A phenylalanine near the end of the target chain marked one edge of the binding site on UTP--glucose-1-phosphate uridylyltransferase from Pseudomonadota. The site also took in nearby strands and a largely nonpolar helix face, and the starting design was a 72-residue minibinder. All structures and all gains or losses in binding were computed, not measured.

Target sequence: LVRSIKPSHVDCFYVRQPEALGLGHAVMCAEKLVGDNPFAVILADDLLYGTPPVMTQMIEVFDHYHSSVIGVEEIPAEETRSYGIVDGKEWEDSIIKMSGIVEKPEPSVAPSNLGVVGRYVLKPRIFEHLRALKPGAGGELQLTDAIQSLLADEQVLAYKYHGTRFDCGSKLGYLKATVEFA

Starting binder: HSEERRRIKVEIEEDEDGRVTVEASAPDARVIIPIKVIPGTLIIRVDPKNRIVFILAIDKDGNQHRYRQRLN

Co-folded model of the target and the binder:
């Protein structure tokens, strides 16, 4: 009888972390919650507006191809130092079959102008690649490095979302995502 | 055969103060999950067979807030 109350309600845990260790570490913290299932990662500070919502667009890509999907946008070439940059070939309109990803490259060596935004749909194999990483020079685990490693094992798609990212001058943020998994 | 009709839709909305609310719905059920912190990162997983939504909200200090919500 007590079992029906506990599983039927919100189960909320608080775990204090002493320091921020990067997005790769944040994703690793979700491994037990995610298990062997696809999942969505959303950076709440990255304010994306689209119709339909950007995550809805990306889930539709995931549902069609069953591959991890990385949100990207075309950025000014001089700004590549601020983004993870995707390499690949356009497969369909807005969909890139990835061949690589590089964290914050200098413009002279950046493989494209496709900058990663804070929306991801990932399959659980990413966790084995995160666990295999050695921390980078700053001591952080980088999700982009795990994605680069994952490309040896499975297909990853980049998706040029339809929508707008809000600049620093705009305070109005719409964080809308629709997540539907079959 | 019925799993397509049992899809879980998850909608995420942010208010003026940066607070996030997650709404999970199916054709016959709906639940609203207020996130108790202002997140930096949200990680969301859906189990449509068991009709469960899992959320990890990580604030800017790296503190984790986990949510597990069954529909119905």
């Amino acid at each position: 009888l007590v079992r029906s109350i506990k599983p039927s309600h919100v189960d909320c845990f608080y775990v204090r972390q002493p320091e921020a260790l990067g997005l790769g570490h944040a994703v690793m913290c979700a491994e037990k919650l995610v298990g062997d299932n696809p999942f969505a990662v959303i950076l709440a500070d990255d304010l994306l507006y689209g119709t339909p919502p950007v995550m809805t667009q990306m889930i539709e890509v995931f549902d069609h191809y069953h591959s991890s999907v990385i949100g990207v946008e075309e950025i000014p070439a001089e700004e590549t130092r601020s983004y993870g940059i995707v390499d690949g070939k356009e497969w369909e309109d807005s969909i890139i079959k990835m061949s690589g990803i590089v964290e914050k490259p200098e413009p002279s060596v950046a493989p494209s102008n496709l900058g990663v935004v804070g929306r991801y749909v990932l399959k659980p194999r990413i966790f084995e690649h995160l666990r295999a990483l050695k921390p980078g020079a700053g001591g952080e685990l980088q999700l982009t490095d795990a994605i680069q490693s994952l490309l040896a094992d499975e297909q990853v798609l980049a998706y040029k979302y339809h929508g707008t990212r809000f600049d620093c001058g705009s305070k109005l943020g719409y964080l809308k995502a629709t997540v539907e998994f079959a | 055969h019925s799993e397509e009709r049992r899809r879980i839709k998850v909608e995420i909305e942010e208010d003026e103060d940066g607070r996030v609310t997650v709404e999970a719905s199916a054709p016959d059920a709906r639940v609203i999950i207020p996130i108790k912190v202002i997140p930096g990162t949200l990680i969301i997983r859906v189990d449509p067979k068991n009709r469960i939504v899992f959320i990890l909200a990580i604030d800017k200090d790296g503190n984790q807030h986990r949510y597990r919500q069954r529909l119905n």

Each trial was made on the template, meaning the best design up to that point, and compared with it.

## Trial 1: Leu42

The mutation was valine in place of binder Leu42, and the predicted hold on the target was neither tighter nor looser. Leucine had formed a backbone hydrogen bond with target Ile42. Such bonds need no particular side chain, but the variant could not be placed reliably, so the tie was uncertain. Leucine stayed.

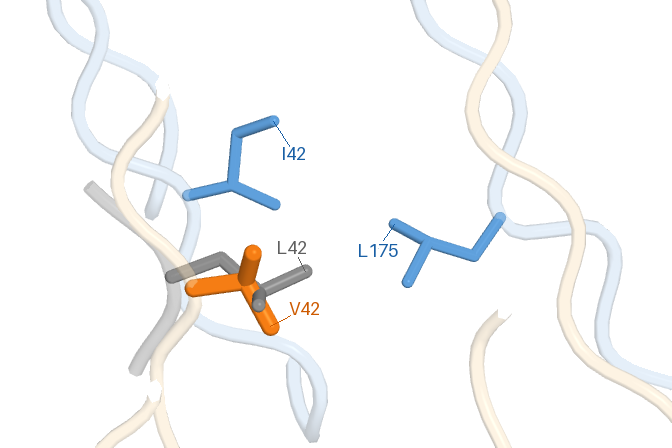
Valine in place of binder Leu42, overlaid on the earlier pose near target Ile42 and Leu175, with the old side chain gray, the new one orange and target residues blue. Throughout, dashed lines are the polar contacts of just the one model drawn; only those that persist from model to model count as bonds in the text.

## Trial 2: Val46 and Leu56

With isoleucine in place of binder Val46 and methionine in place of Leu56, predicted binding improved. Valine had touched target Phe181, and the larger isoleucine reached Val179 too. On the target helix, leucine had lain against Cys29 and Ala30, whereas methionine kept only Ala30. Binder Glu14 also gained a backbone hydrogen bond with target Leu175. This trial could not apportion the credit, and both mutations entered the template.

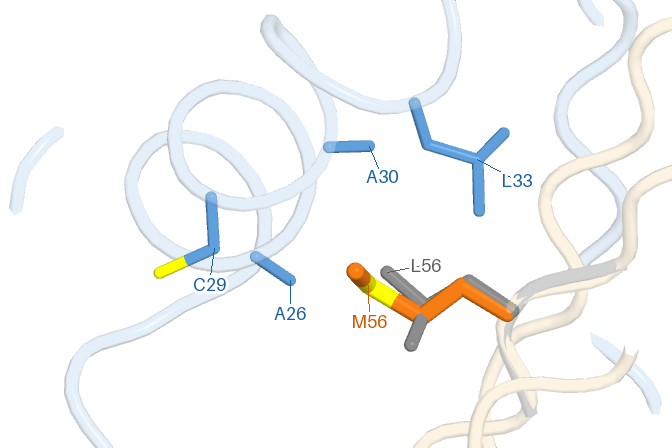
Methionine in place of binder Leu56, beside target Ala26, Cys29, Ala30 and Leu33.

## Trial 3: Ile12

Valine in place of binder Ile12 made the modelled interaction much weaker. Isoleucine had nestled against target Leu175 and Ala177 while its backbone bonded to Ala177. The variant had no trustworthy pose, though the shorter side chain may have left this nonpolar spot underfilled. Ile12 was retained.

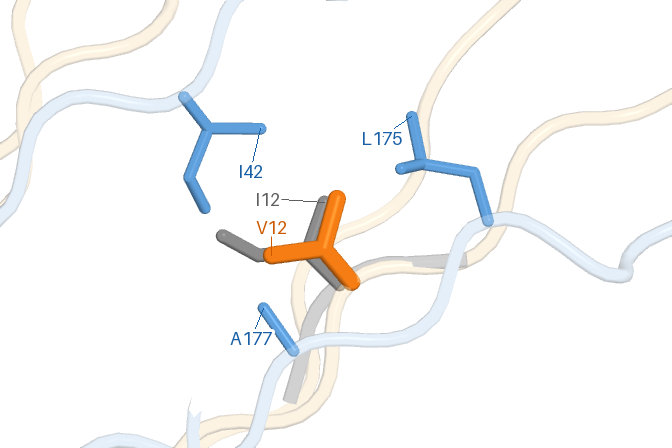
Valine in place of binder Ile12, near target Ile42, Leu175 and Ala177.

## Trial 4: Ile8 and Arg68

The model suggested that phenylalanine in place of binder Ile8, with glutamate in place of Arg68, greatly hindered recognition. Ile8 had only grazed target Val179, Glu180 and Phe181, and Arg68 had shared a backbone hydrogen bond with target Asp11. Ring bulk or repulsion between glutamate and Asp11 might have been responsible, but the variant's placement was too uncertain to tell. Both were dropped.

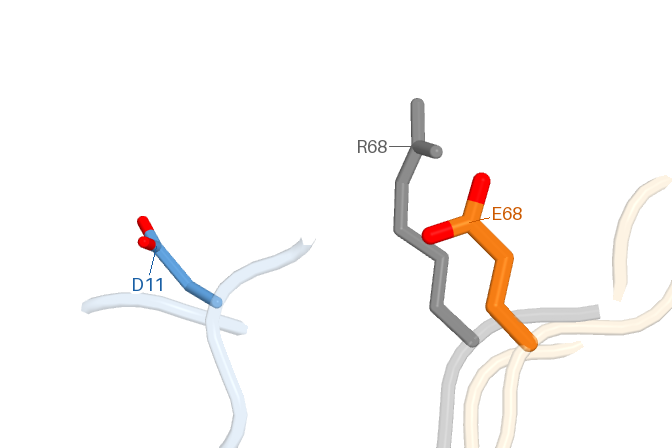
Glutamate in place of binder Arg68, beside target Asp11.

## Trial 5: Tyr67 and Arg68

Aspartate in place of binder Tyr67, with lysine in place of Arg68, left predicted affinity far lower. Tyrosine had rested on target Cys12, next to the backbone bond between Arg68 and target Asp11. No dependable pose emerged. Trading an aromatic ring for a small acid was the harsher change, but both failed pairs had also removed Arg68. The template was unchanged.

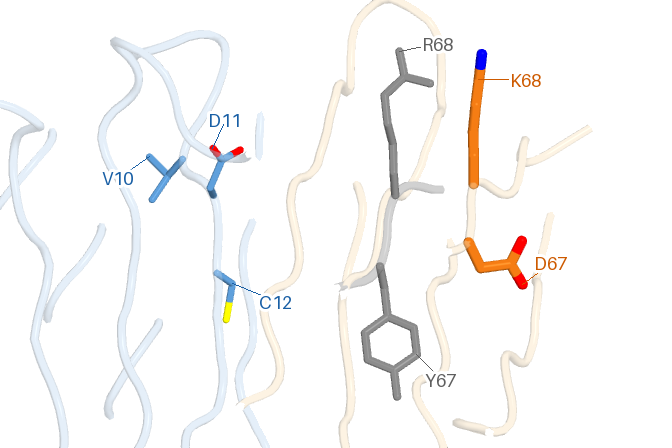
Aspartate and lysine in place of binder Tyr67 and Arg68, near target Val10, Asp11 and Cys12.

## Trial 6: Thr41

Valine in place of binder Thr41 tightened the computed hold on the target. Threonine had touched target Leu43, whereas valine settled against target Leu23. The two side chains are similar in shape, so exchanging a hydroxyl for a methyl probably suited these leucine-rich surroundings. Val41 was carried forward.

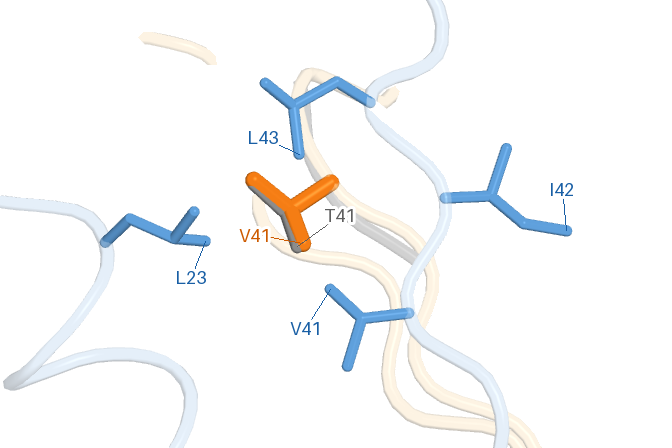
Valine in place of binder Thr41, among target Leu23, Val41, Ile42 and Leu43.

## Trial 7: Gln64 and Gln69

With asparagine in place of binder Gln64 and methionine in place of Gln69, predicted binding deteriorated. Gln64 had reached target Cys29, and the shorter asparagine found no lasting partner. Position 69 made no stable contact before or after. Although binder Met56 picked up target Leu33, the lost reach at 64 may have mattered more. Neither mutation was kept.

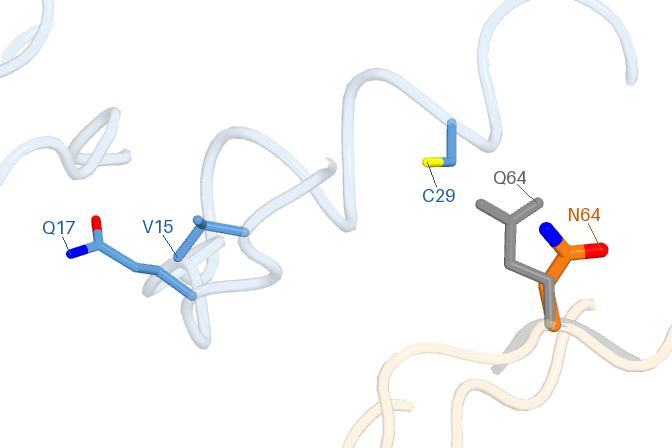
Asparagine in place of binder Gln64, near target Val15, Gln17 and Cys29.

## Trial 8: Lys60

Relative to the template, tryptophan in place of binder Lys60 made the modelled interaction stronger. Lysine had formed a salt bridge with target Asp45, and tryptophan lay against that same residue. Exposed salt bridges often contribute little because water competes for the charges, so a broad ring may have offered more. Trp60 joined the template.

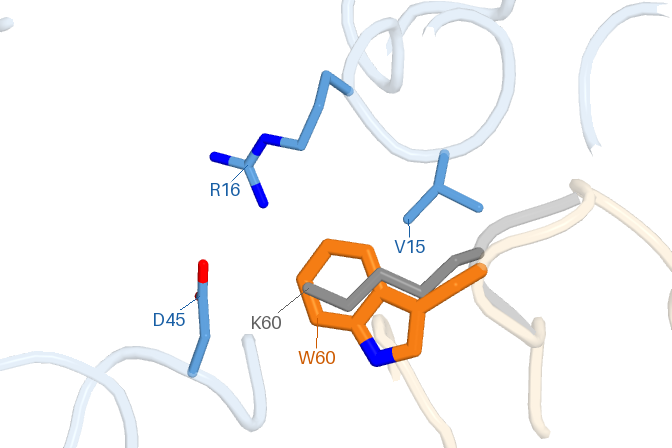
Tryptophan in place of binder Lys60, near target Val15, Arg16 and Asp45, with the old binder overlaid on the new pose.

## Trial 9: Arg45 and Ile46

Lysine in place of binder Arg45, with valine in place of Ile46, was predicted to hinder recognition severely. Arginine had hydrogen-bonded to the backbone of target Leu33 and lain along Leu33, Val34 and Asn37, while Ile46 had covered target Val179 and Phe181. The variant could not be positioned with confidence. Lysine keeps the charge but lacks arginine's flat hydrogen-bonding group, a possible cause that this pair did not isolate. Both were discarded.

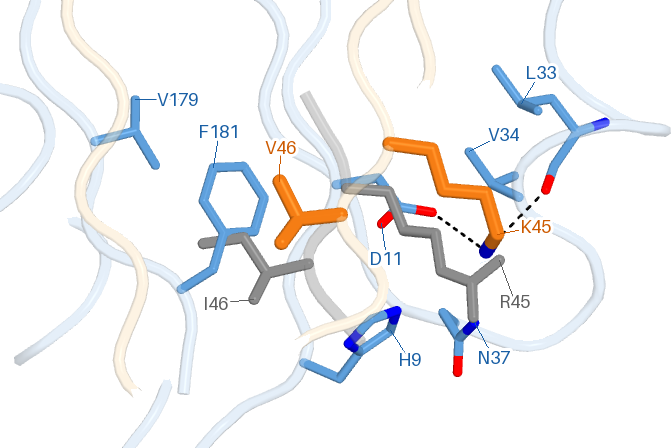
Lysine and valine in place of binder Arg45 and Ile46, with target residues including Leu33, Val34, Asn37, Val179 and Phe181.

## Trial 10: Ile46 and Ile55

The model suggested that tyrosine in place of binder Ile46, with leucine in place of Ile55, left affinity much lower. Tyrosine lost isoleucine's contacts with target Val179 and Phe181, and binder Ile44 lost Val179 too. Position 55 only brushed target Leu33 either way. A ring too bulky for position 46 seemed the likelier cause, and the template stood.

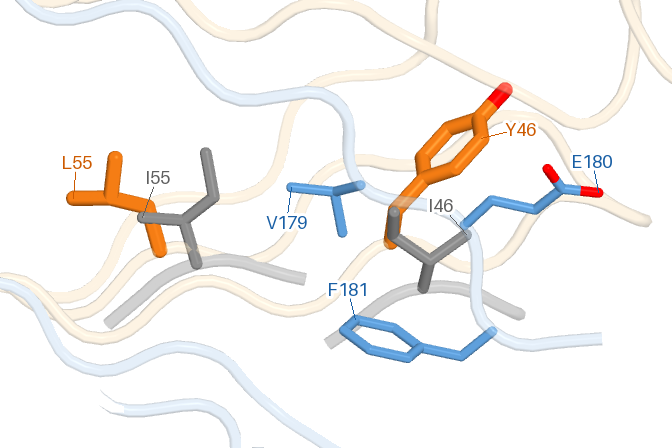
Tyrosine and leucine in place of binder Ile46 and Ile55, with target Val179, Glu180 and Phe181.

## Trial 11: Met56

The mutation was leucine in place of binder Met56, and the predicted hold became far looser. Both side chains touched target Cys29 and Ala30, so the contacts did not explain the drop, but the binder shifted on the target. Flexible, unbranched methionine may have fitted this helix face better. It was kept, and this reversal suggested that it had contributed in trial 2.

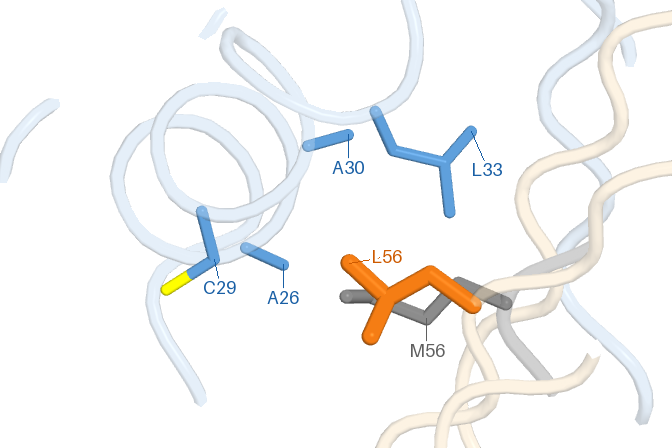
Leucine in place of binder Met56, against target Ala26, Cys29, Ala30 and Leu33.

## Trial 12: Glu14 and Gly40

With lysine in place of binder Glu14 and tryptophan in place of Gly40, computed binding improved. Glutamate had touched target Gly173. Lysine instead hydrogen-bonded to the backbone of target Ala44, lay against Leu175 and paired backbones with it. Tryptophan preserved glycine's backbone bond to target Ala44 and spread over Gly22, Leu23 and Ala26, and binder Pro39 gained contact with Ala44. Added nonpolar burial and a positive charge near target Asp45 could each have helped. Both entered the template.

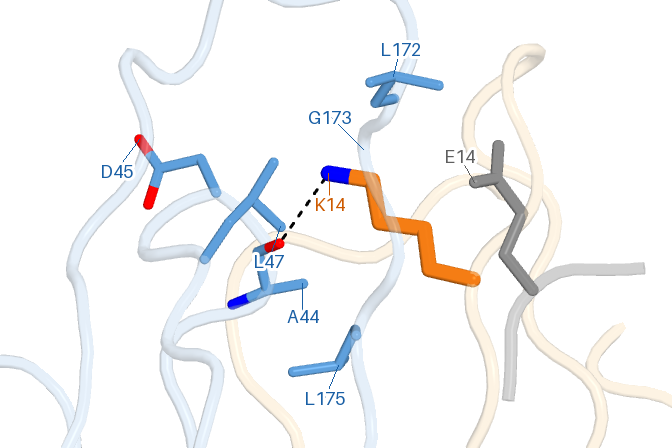
Lysine in place of binder Glu14, near target Ala44, Asp45, Gly173 and Leu175.

## Trial 13: Arg5

Lysine in place of binder Arg5 made the modelled interaction neither stronger nor weaker. Arginine's contact with target Ala182 disappeared, while binder Arg7 gained a salt bridge with target Asp63. This loop contact was probably minor or easily offset. Arg5 stayed.

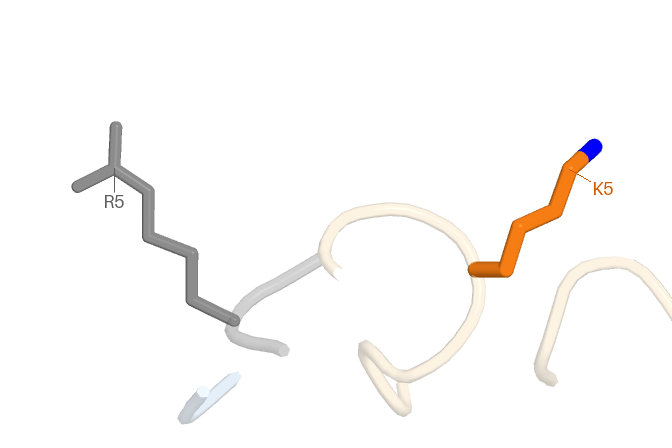
Lysine in place of binder Arg5, with the old binder overlaid on the new pose and no target residue close enough to draw.

## Trial 14: Ile46 and Ile58

The model suggested that alanine in place of binder Ile46, with methionine in place of Ile58, hardly affected recognition. Alanine kept target Phe181 but lost Val179, while methionine added target Cys29 to isoleucine's contact with Ala26. Elsewhere, binder Ile8 and Val10 engaged target Phe181 and Lys14 formed a salt bridge with target Asp45, but binder Pro39, Ile44 and Arg45 lost some packing. Gains and losses apparently balanced, and neither mutation was adopted.

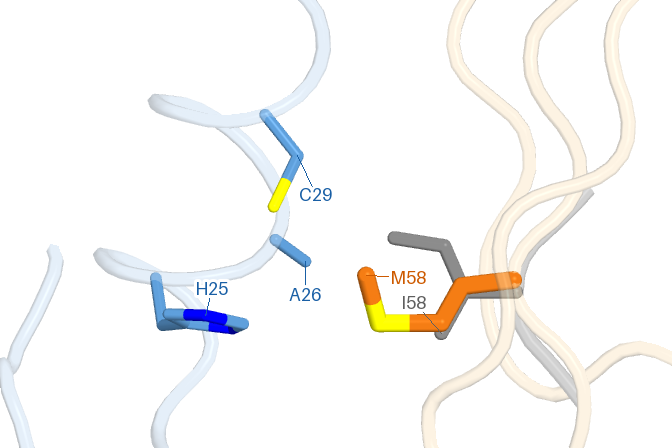
Methionine in place of binder Ile58, beside target His25, Ala26 and Cys29.

## Trial 15: Ile46

Valine in place of binder Ile46 left predicted affinity about where it was. Valine kept target Phe181 and gave up Val179. Binder Lys14 gained a salt bridge with target Asp45, and binder Glu11 lost target Thr178. This tolerance pointed toward Met56 as the source of the gain in trial 2, and the removal of Arg45 as the problem in trial 9, although the template had since changed. Ile46 remained.

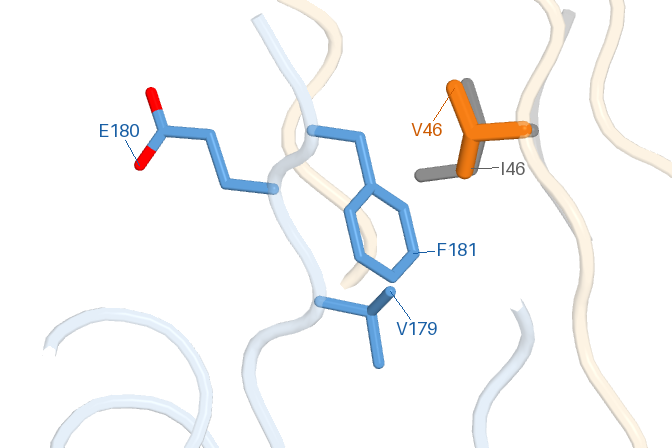
Valine in place of binder Ile46, near target Val179, Glu180 and Phe181.

## Trial 16: Arg6 and Val10

Lysine in place of binder Arg6 and lysine in place of Val10 together loosened the computed hold greatly. Position 6 had no lasting contact in either form. Val10 had paired backbones with target Val179, whereas Lys10 only skimmed Thr178. The binder shifted, its Glu23 took over the bond to Val179, and its Glu11, Lys14 and Pro39 lost contacts. A charge in this nonpolar region probably upset the strand pairing. Both were rejected.

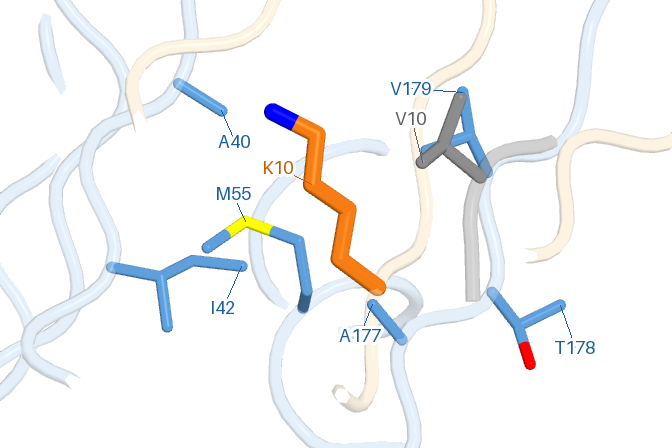
Lysine in place of binder Val10, near target Ala40, Ile42, Thr178 and Val179, with the old binder overlaid on the new pose.

## The resulting design

The best design was the template from trial 12, which carried Lys14, Trp40, Val41, Ile46, Met56 and Trp60. It was predicted to bind far better than the starting design, with a confidently modelled interface.

Final binder: HSEERRRIKVEIEKDEDGRVTVEASAPDARVIIPIKVIPWVLIIRIDPKNRIVFIMAIDWDGNQHRYRQRLN

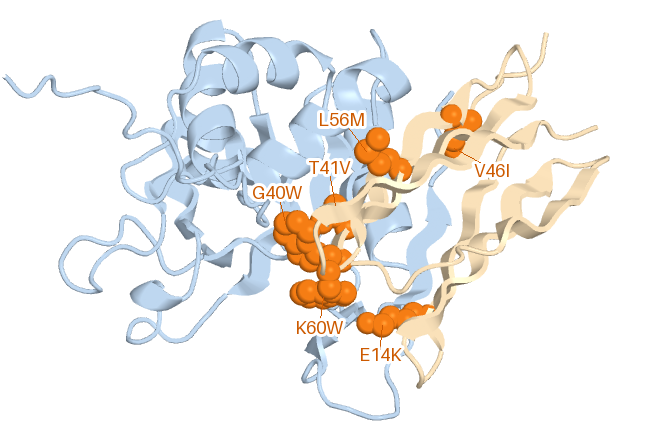
The whole final complex, with the target pale blue, the binder pale orange and the side chains that differ from the start as orange spheres.

## What the predictions favored

The predictions favored backbone pairing along two target segments: binder positions 10 to 14 with target Leu175 to Val179, and binder positions 40 to 44 with target Ala40 to Ala44. Within the first, they preferred isoleucine at 12 and appeared to prefer valine at 10.

The target helix from Leu23 to Leu33 suited nonpolar binder side chains, notably valine at 41 and methionine at 56, supported by Ile43, Phe54 and Ile58. Tryptophan at 60 was favored beside target Asp45, while Trp40 and Lys14 were favored as a pair. Binder position 46 accepted small or medium aliphatic side chains against target Phe181.

The clearest substitutions to avoid were valine at binder position 12 and leucine at 56. Paired mutations also argued, less directly, against lysine at 10, tyrosine at 46, shortening Gln64, and replacing Arg45, Tyr67 or Arg68.